# Mutating a nanobody against ribosomal silencing factor RsfS

Our target was ribosomal silencing factor RsfS, from the Terrabacteria group.

Target sequence: MDARERAYALARAAIKRRATNVVILDVRKLTPICDYFVLCTGRSAVHVGAVADEMVEELLEQGVRPGHVEGRREGRWVLLDYLSVVAHVFTQEAREYYALERLWADAPREEVTDGGPQQLGE

Starting nanobody, numbered sequentially along the chain: EVQLVESGGGLVQAGDSLRLSCTASGRTLLVYEMAWFRQAPGKEREFVSVILWNGRNPDYADSVRGRFSISADSAKNTVYLQMNSLKPEDTAVYYCAVFNPFESYNRYDPSFYDHWGQGTQVTVSS

Predicted structure:
């Protein structure tokens, strides 16, 4: 499962669990840390945890485990480190406070919707 | 792992300015608190200043407020501490430190910081 496939699988799992504002950032030209960020929002700490768990289970079904997980206990902001892809699941308040998208404004951005994996006008 | 390198320390006279830099490298995960602490001989390490890496929410110890200014340059993975109107009591080893704020934390408490630089000496003579 390559980095792009991981990013879309994580994004689809987030949508399946009803996360909002699901976004993929292509950071390959901006940092050596990873190829993609996947960002999404949960309604509450409990929902953020549920979204993160769905993302982990989806990748596990493909035989892929995260290398590092942060923030799962409190659920304000959960980071899933899949090495080539880093996923961030936030409450709305945490997403606005840390403003990662502004930091990475130069990254090509794709908003993922439940309309499918097809290319979307964004 | 994250590695931190401080620079910019030195010997100056009271009233002078210095600018310290702290550059982070390695796998930073790119969202964290960055802070300066200092330690004078025979004293405990004390908080000086802190900022989010994205440049938001700077704060300062009362002893330096109005004289020191912290800023971040995320493009360079670098945090700066501009130290103006230096006093002999500012003499210390200055340490840069970071942690990732995913859980409940205290940004002023050195025990929350996961990674530390080796320090840079600032000496202010009268």
């Amino acid at each position: 499962m390559d980095a792009r496939e991981r990013a879309y699988a994580l994004a689809r799992a987030a949508i399946k669990r009803r996360a909002t504002n699901v976004v993929i950032l292509d950071v390959r030209k901006l940092t050596p840390i990873c190829d993609y960020f996947v960002l999404c929002t949960g309604r509450s700490a409990v929902h953020v945890g549920a979204v993160a768990d769905e993302m982990v289970e989806e990748l596990l079904e493909q035989g892929v485990r995260p290398g590092h997980v942060e923030g799962r206990r409190e659920g304000r902001w959960v980071l899933l480190d899949y090495l080539s892809v880093v996923a961030h699941v936030f409450t709305q308040e945490a997403r606005e406070y840390y403003a990662l998208e502004r930091l990475w404004a130069d990254a090509p951005r794709e908003e993922v919707t439940d309309g499918g994996p097809q290319q979307l006008g964004e | 792992e994250v590695q931190l390198v401080e620079s910019g320390g030195g010997l100056v006279q009271a009233g002078d300015s210095l600018r310290l830099s702290c550059t982070a490298s390695g796998r930073t995960l790119l969202v964290y608190e960055m802070a300066w602490f200092r330690q004078a001989p025979g004293k405990e390490r004390e908080f000086v200043s802190v900022i989010l890496w994205n440049g938001r929410n700077p704060d300062y110890a009362d002893s330096v407020r109005g004289r020191f200014s912290i800023s971040a340059d995320s493009a360079k993975n670098t945090v700066y501490l501009q130290m103006n109107s230096l006093k002999p009591e500012d003499t210390a080893v200055y340490y840069c430190a970071v942690f990732n704020p995913f859980e409940s934390y205290n940004r002023y408490d050195p025990s929350f910081y996961d990674h530390w630089g080796q320090g840079t000496q600032v000496t202010v003579s009268s």

Every structure and every effect on binding that I describe was predicted by computer, and none was measured.

## Arg27Asn, Asn57Ile and Ser104Tyr

With asparagine in place of Arg27, isoleucine in place of Asn57 and tyrosine in place of Ser104, the binder's predicted affinity fell steeply. In the starting design, our baseline, Arg27 in CDR1 formed a salt bridge with target Asp81, Asn57 grazed target Tyr97, and Ser104 made a backbone hydrogen bond to target Glu74. The variant had no reliable pose. I suspected the lost salt bridge, but the mutations could not be separated.

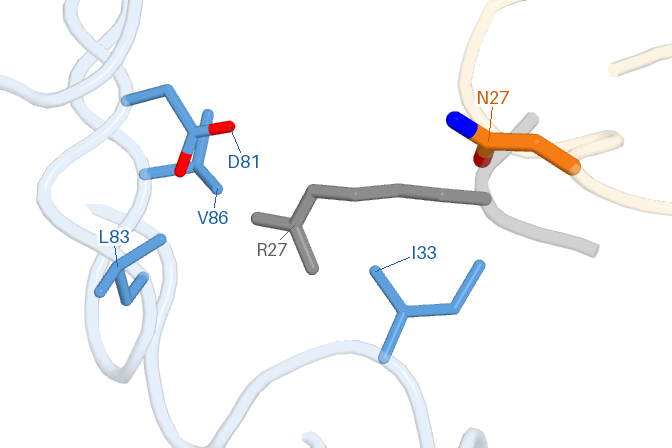
Asparagine (orange) in place of binder Arg27 (gray), with target Ile33, Asp81, Leu83 and Val86 in blue. In every panel, a dashed line is a polar contact in that particular model; the text counts only contacts that most of the models share.

## Ser104Thr

Against the baseline, threonine in place of Ser104 came out flat for computed binding. This CDR3 residue kept its backbone hydrogen bond to target Glu74 and added another hydrogen bond to that glutamate. Extra contact brought no clear advantage, so serine stayed.

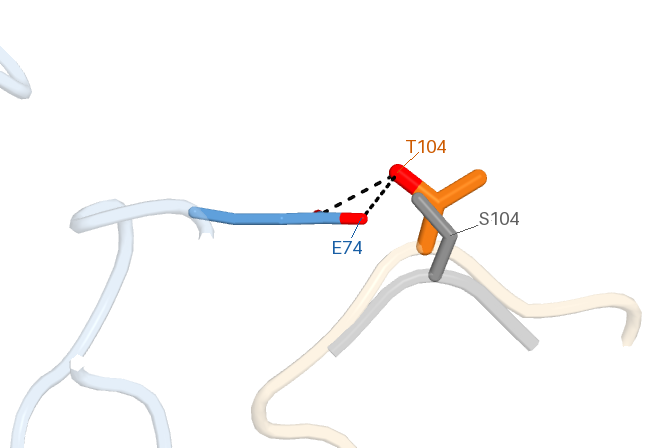
Threonine in place of Ser104, beside target Glu74.

## Leu52Ser, Arg56Asp and Glu103Gln

I'd call serine in place of Leu52, aspartate in place of Arg56 and glutamine in place of Glu103 neutral for predicted binding. In CDR2, Asp56 turned a like-charge encounter with target Arg102 into a salt bridge, while in CDR3, Gln103 removed a negative charge near target Glu74. However, Ser52 gave up leucine's packing against target Tyr97 and Tyr98. Gains and losses may have cancelled, and the baseline stood.

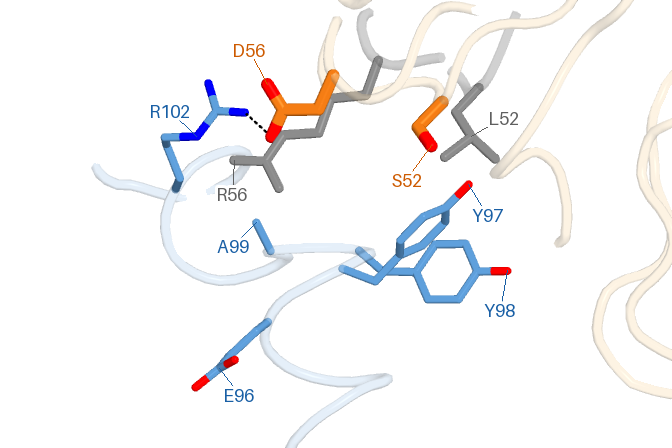
Aspartate in place of Arg56 and serine in place of Leu52, with target Tyr97, Tyr98 and Arg102.

## Arg27Val, Leu30Ile and Phe102His

For the variant with valine in place of Arg27, isoleucine in place of Leu30 and histidine in place of Phe102, modelled affinity dropped far below the baseline. Leu30 had lacked a steady partner, but Phe102 in CDR3 had rested against target Glu70, Gly71, Trp77 and Leu79. No trustworthy pose emerged. A more polar ring there, the missing Arg27 salt bridge, or both could have been responsible.

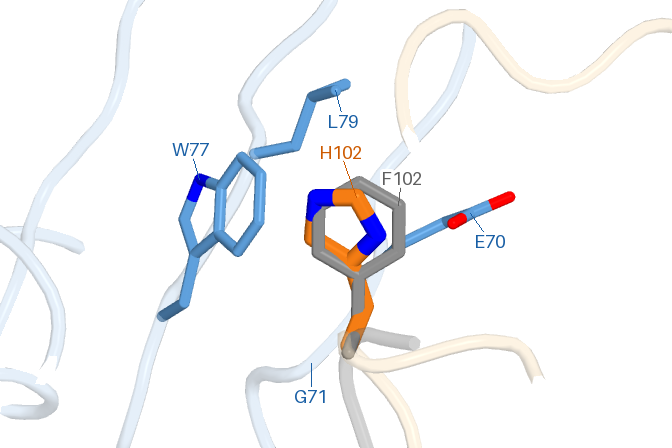
Histidine in place of Phe102, with target Glu70, Gly71, Trp77 and Leu79.

## Thr28Pro, Arg56Ser and Phe102Asp

The predicted interaction suffered badly with proline in place of Thr28, serine in place of Arg56 and aspartate in place of Phe102. Thr28 had only brushed target Ile33, and Arg56 had leaned on target Arg102. The variant could not be placed with confidence, but aspartate seemed a poor match for a largely hydrophobic patch bordered by glutamates.

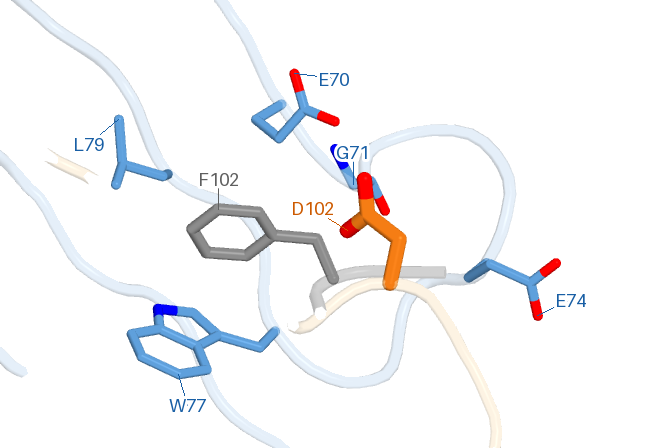
Aspartate in place of Phe102, with target Glu70, Glu74, Trp77 and Leu79.

## Leu52His

With histidine in place of Leu52, the nanobody was predicted to bind more weakly. Leucine had packed against target Tyr97 and Tyr98, and this mutation alone left the pose uncertain. Those rings probably suited an aliphatic neighbor better than a rigid, polar imidazole.

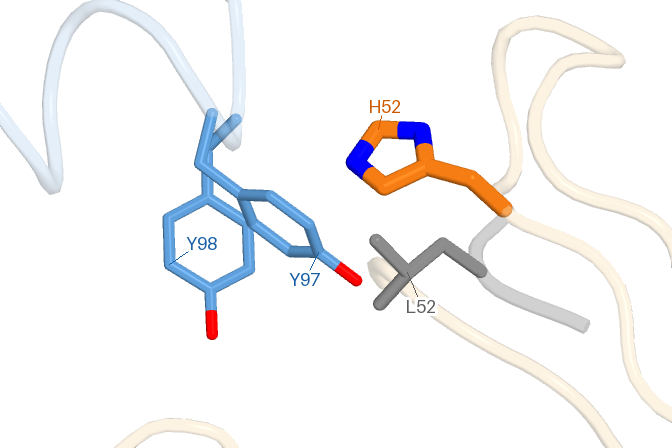
Histidine in place of Leu52, beside target Tyr97 and Tyr98.

## Arg27Tyr and Phe102Trp

Where the binder had tyrosine in place of Arg27 and tryptophan in place of Phe102, its expected affinity plunged. No dependable pose remained. Tyrosine could not supply a salt bridge to target Asp81, and tryptophan may have been too bulky beside target Trp77 and Leu79. The starting design remained the baseline.

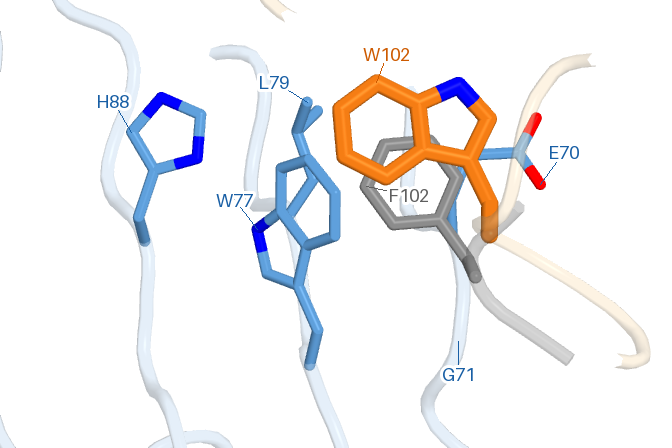
Tryptophan in place of Phe102, with target Glu70, Trp77, Leu79 and His88.

## Ser104Asn

Compared with the baseline, asparagine in place of Ser104 was positive for computed binding. Serine's backbone hydrogen bond to target Glu74 gave way to a glancing contact, so the contacts did not explain the gain. This variant became the baseline.

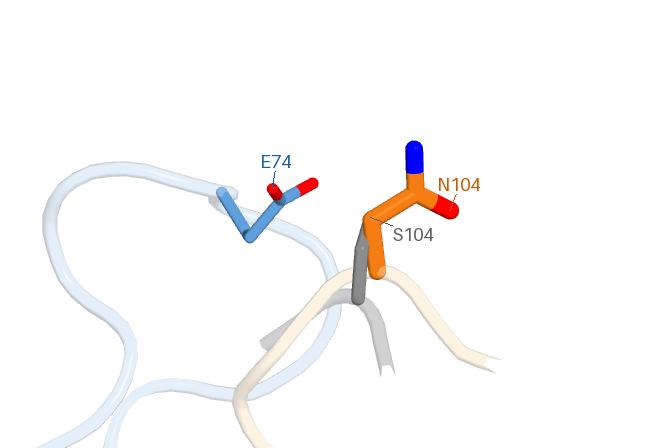
Asparagine in place of Ser104, beside target Glu74.

## Tyr32Phe

I'd call phenylalanine in place of Tyr32 a loser for predicted binding. In the baseline, this CDR1 tyrosine nestled against target Trp77, Tyr98 and Leu100. Phenylalanine held no steady contact, although binder Leu30 picked up target Ile33 and Trp104. The hydroxyl may have helped seat the ring, and tyrosine stayed.

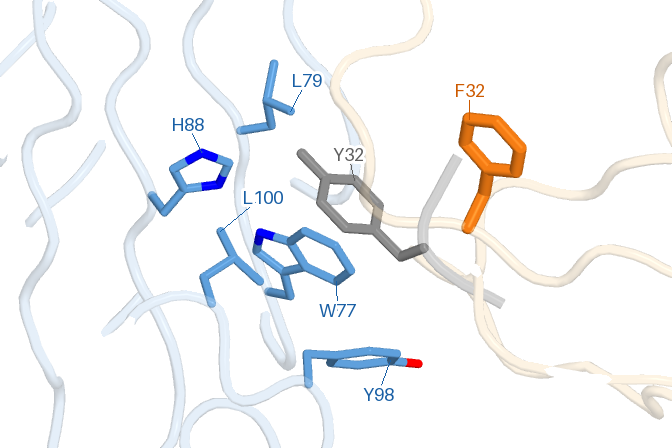
Phenylalanine in place of Tyr32, with target Trp77, Tyr98 and Leu100.

## Arg56Gly, Asn106Asp and Pro110Arg

For the variant with glycine in place of Arg56, aspartate in place of Asn106 and arginine in place of Pro110, modelled affinity rose above the baseline. None of the new residues steadily touched the target, but binder Asn100 and Tyr105 gained hydrogen bonds to target Glu70 and Tyr98, respectively. Glycine may have relieved repulsion from target Arg102, though no variant isolated that effect. All three mutations were carried forward.

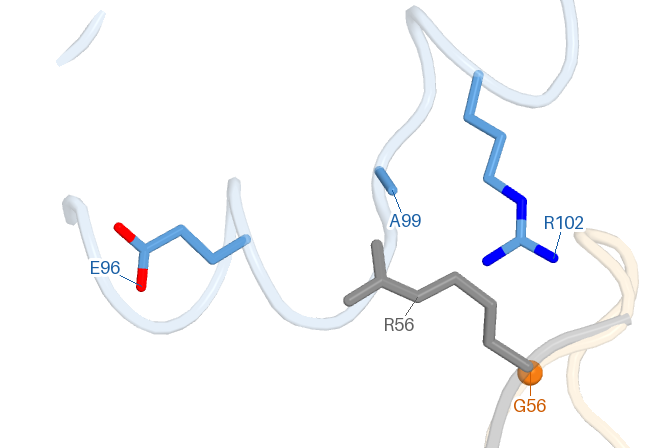
Glycine in place of Arg56, with target Glu96, Ala99 and Arg102.

## Pro101Arg, Phe102Gln and Tyr105Phe

The computed interaction suffered greatly with arginine in place of Pro101, glutamine in place of Phe102 and phenylalanine in place of Tyr105. Pro101 had made a backbone hydrogen bond to target Arg76 and, like Phe102, lain against target Trp77, while Tyr105 had hydrogen-bonded to target Tyr98. Without a credible new pose, I could only infer that polar side chains at 101 and 102 spoiled the packing.

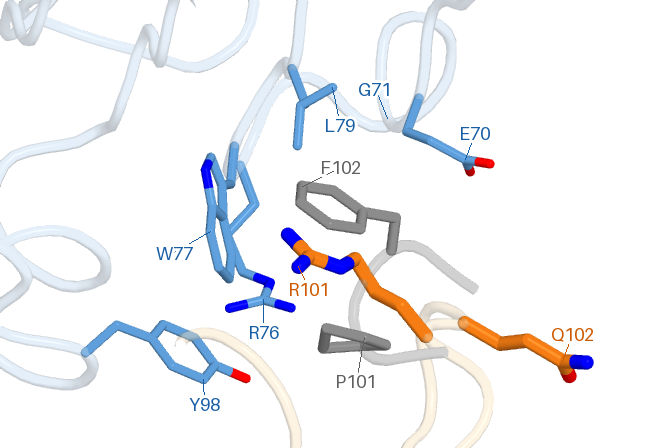
Arginine in place of Pro101 and glutamine in place of Phe102, overlaid on the earlier pose, with target Arg76, Trp77 and Leu79.

## Tyr32Trp, Glu33Tyr and Asn54Tyr

With tryptophan in place of Tyr32 and tyrosine in place of both Glu33 and Asn54, the nanobody was expected to bind far more weakly. Tyr54 kept the hydrogen bond to target Tyr98's backbone and added packing, and Tyr33 hydrogen-bonded to target Tyr97. But Trp32 lost its hold on target Trp77, Tyr98 and Leu100, and binder Leu29 and Leu30 also lost contacts. Disruption of CDR1 plausibly outweighed the additions.

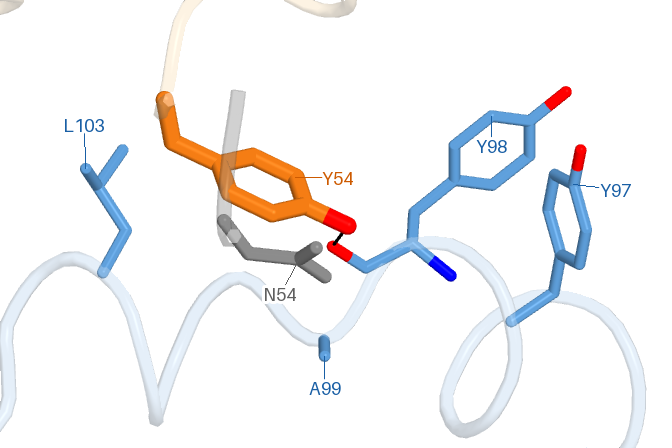
Tyrosine in place of Asn54, with target Tyr97, Tyr98, Ala99 and Leu103.

## Leu29Lys and Pro101His

Where the binder had lysine in place of Leu29 and histidine in place of Pro101, its predicted affinity fell sharply. Leu29 had packed against target Leu79, Asp81 and Val86, and Pro101 against target Trp77. The new pose was unresolved. Burying lysine's charge could have been costly even near an aspartate, as could losing proline's rigidity.

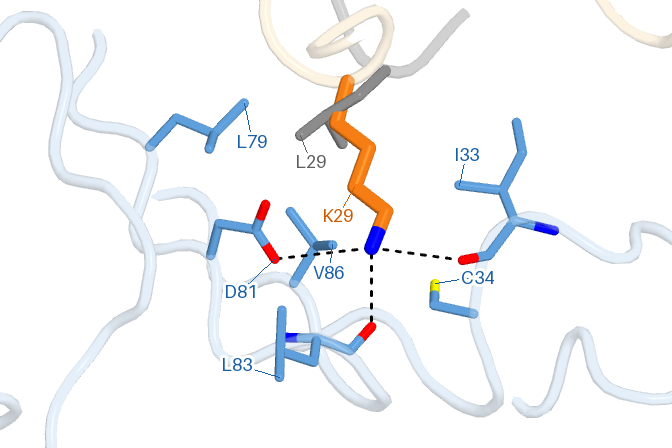
Lysine in place of Leu29, with target Ile33, Leu79, Asp81 and Val86.

## Asn100Ala and Phe102Trp

Against the baseline, alanine in place of Asn100 with tryptophan in place of Phe102 was strongly negative for computed binding. Alanine dropped the hydrogen bond to target Glu70. Tryptophan still reached target Glu70, Trp77 and Leu79 but lost Gly71, and binder Leu29 came away from its patch. The larger ring may have unsettled nearby packing, although alanine could have contributed.

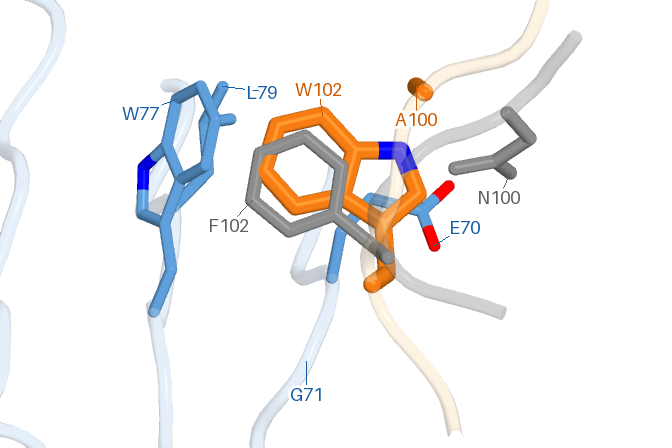
Tryptophan in place of Phe102 and alanine in place of Asn100, with target Glu70, Gly71, Trp77 and Leu79.

## Asn54Glu

I'd call glutamate in place of Asn54 a heavy loser for modelled binding. The hydrogen bond from CDR2 to target Tyr98's backbone disappeared, and glutamate merely skimmed target Leu103. The pose shifted, costing binder Leu29 and Leu30 contacts too. This site probably needed a hydrogen bond donor, which a carboxylate could not provide.

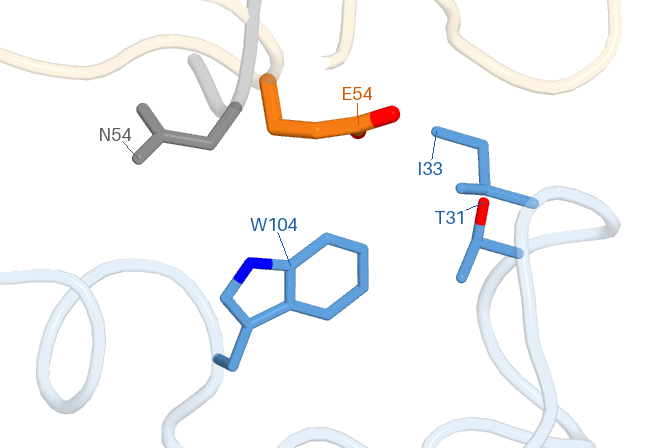
Glutamate in place of Asn54, with the old binder laid onto the new pose and target Thr31, Ile33 and Trp104 drawn.

## Tyr105Ser and Tyr108Phe

The predicted interaction benefited from serine in place of Tyr105 and phenylalanine in place of Tyr108. Ser105 only brushed target Arg76, and position 108 had no steady contact before or after. Binder Glu33 replaced Tyr105 as a hydrogen bond partner of target Tyr98, and Leu29 reached target Ile33, although Asn100 lost its bond to target Glu70. A less bulky CDR3 perhaps let CDR1 settle. Both mutations entered the baseline.

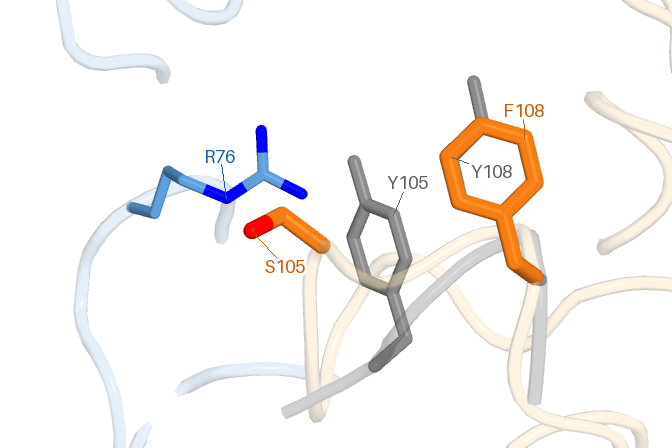
Serine in place of Tyr105 and phenylalanine in place of Tyr108, with target Arg76 and the old binder laid onto the new pose.

## Asn57Tyr and Phe99Leu

With tyrosine in place of Asn57 and leucine in place of Phe99, the nanobody was predicted to bind about as strongly as before. Tyr57 turned a faint contact with target Tyr97 into packing, while Leu99 lost a faint one with target Tyr98. Elsewhere, binder Arg27 gained packing and Tyr32 lost target Trp77. The trade looked even, and neither mutation was kept.

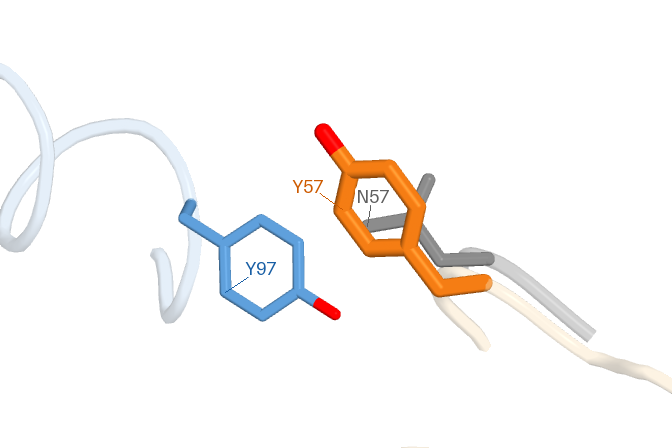
Tyrosine in place of Asn57, beside target Tyr97.

## Arg27Gly and Asn54Thr

For the variant with glycine in place of Arg27 and threonine in place of Asn54, computed affinity sank far below the baseline. The salt bridge to target Asp81 and the hydrogen bond to target Tyr98's backbone both vanished, as did binder Pro101's bond to target Arg76. Either mutation could have loosened the interface.

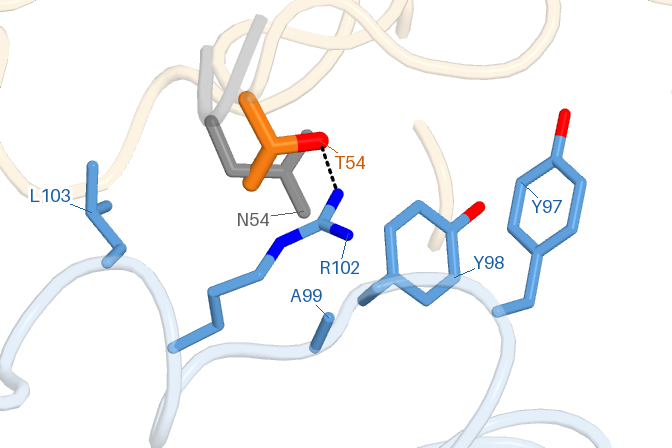
Threonine in place of Asn54, with target Tyr98, Ala99, Arg102 and Leu103.

## The resulting design and what RsfS favored

The best design had glycine in place of Arg56, asparagine in place of Ser104, serine in place of Tyr105, aspartate in place of Asn106, phenylalanine in place of Tyr108 and arginine in place of Pro110. Its predicted binding was far better than the starting design's.

Final sequence: EVQLVESGGGLVQAGDSLRLSCTASGRTLLVYEMAWFRQAPGKEREFVSVILWNGGNPDYADSVRGRFSISADSAKNTVYLQMNSLKPEDTAVYYCAVFNPFENSDRFDRSFYDHWGQGTQVTVSS

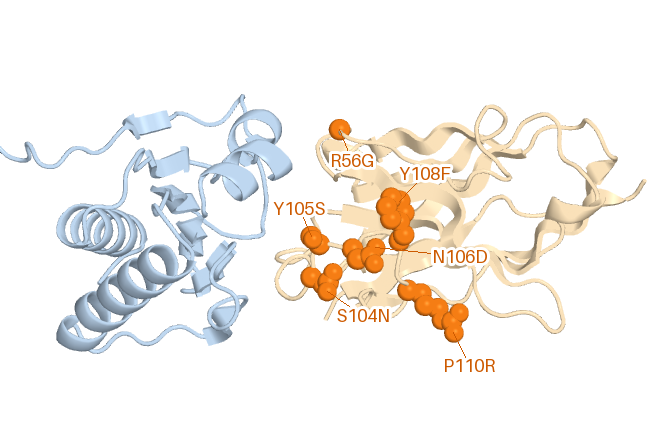
The whole final complex, with the target pale blue, the binder pale orange and the mutated side chains as orange spheres.

The predictions favored keeping a hydrophobic core across all three binder loops. That meant Leu29 against target Ile33, Leu79 and Val86; Tyr32, Pro101 and Phe102 around target Trp77; Leu52 against target Tyr97 and Tyr98; and Trp53, which was never varied, against target Leu103. They also favored a positive Arg27 facing target Asp81 and a hydrogen bond donor, Asn54, facing target Tyr98's backbone.

The clearest things to avoid were phenylalanine at binder position 32, histidine at 52 and glutamate at 54, each tested alone. Every variant that replaced Arg27, Leu29, Pro101 or Phe102 also fared much worse, though always with other mutations present. The modelled gains came from positions that ended up with little direct contact. For this target, the predictions favored adjusting those margins while keeping new charge and bulk out of the core.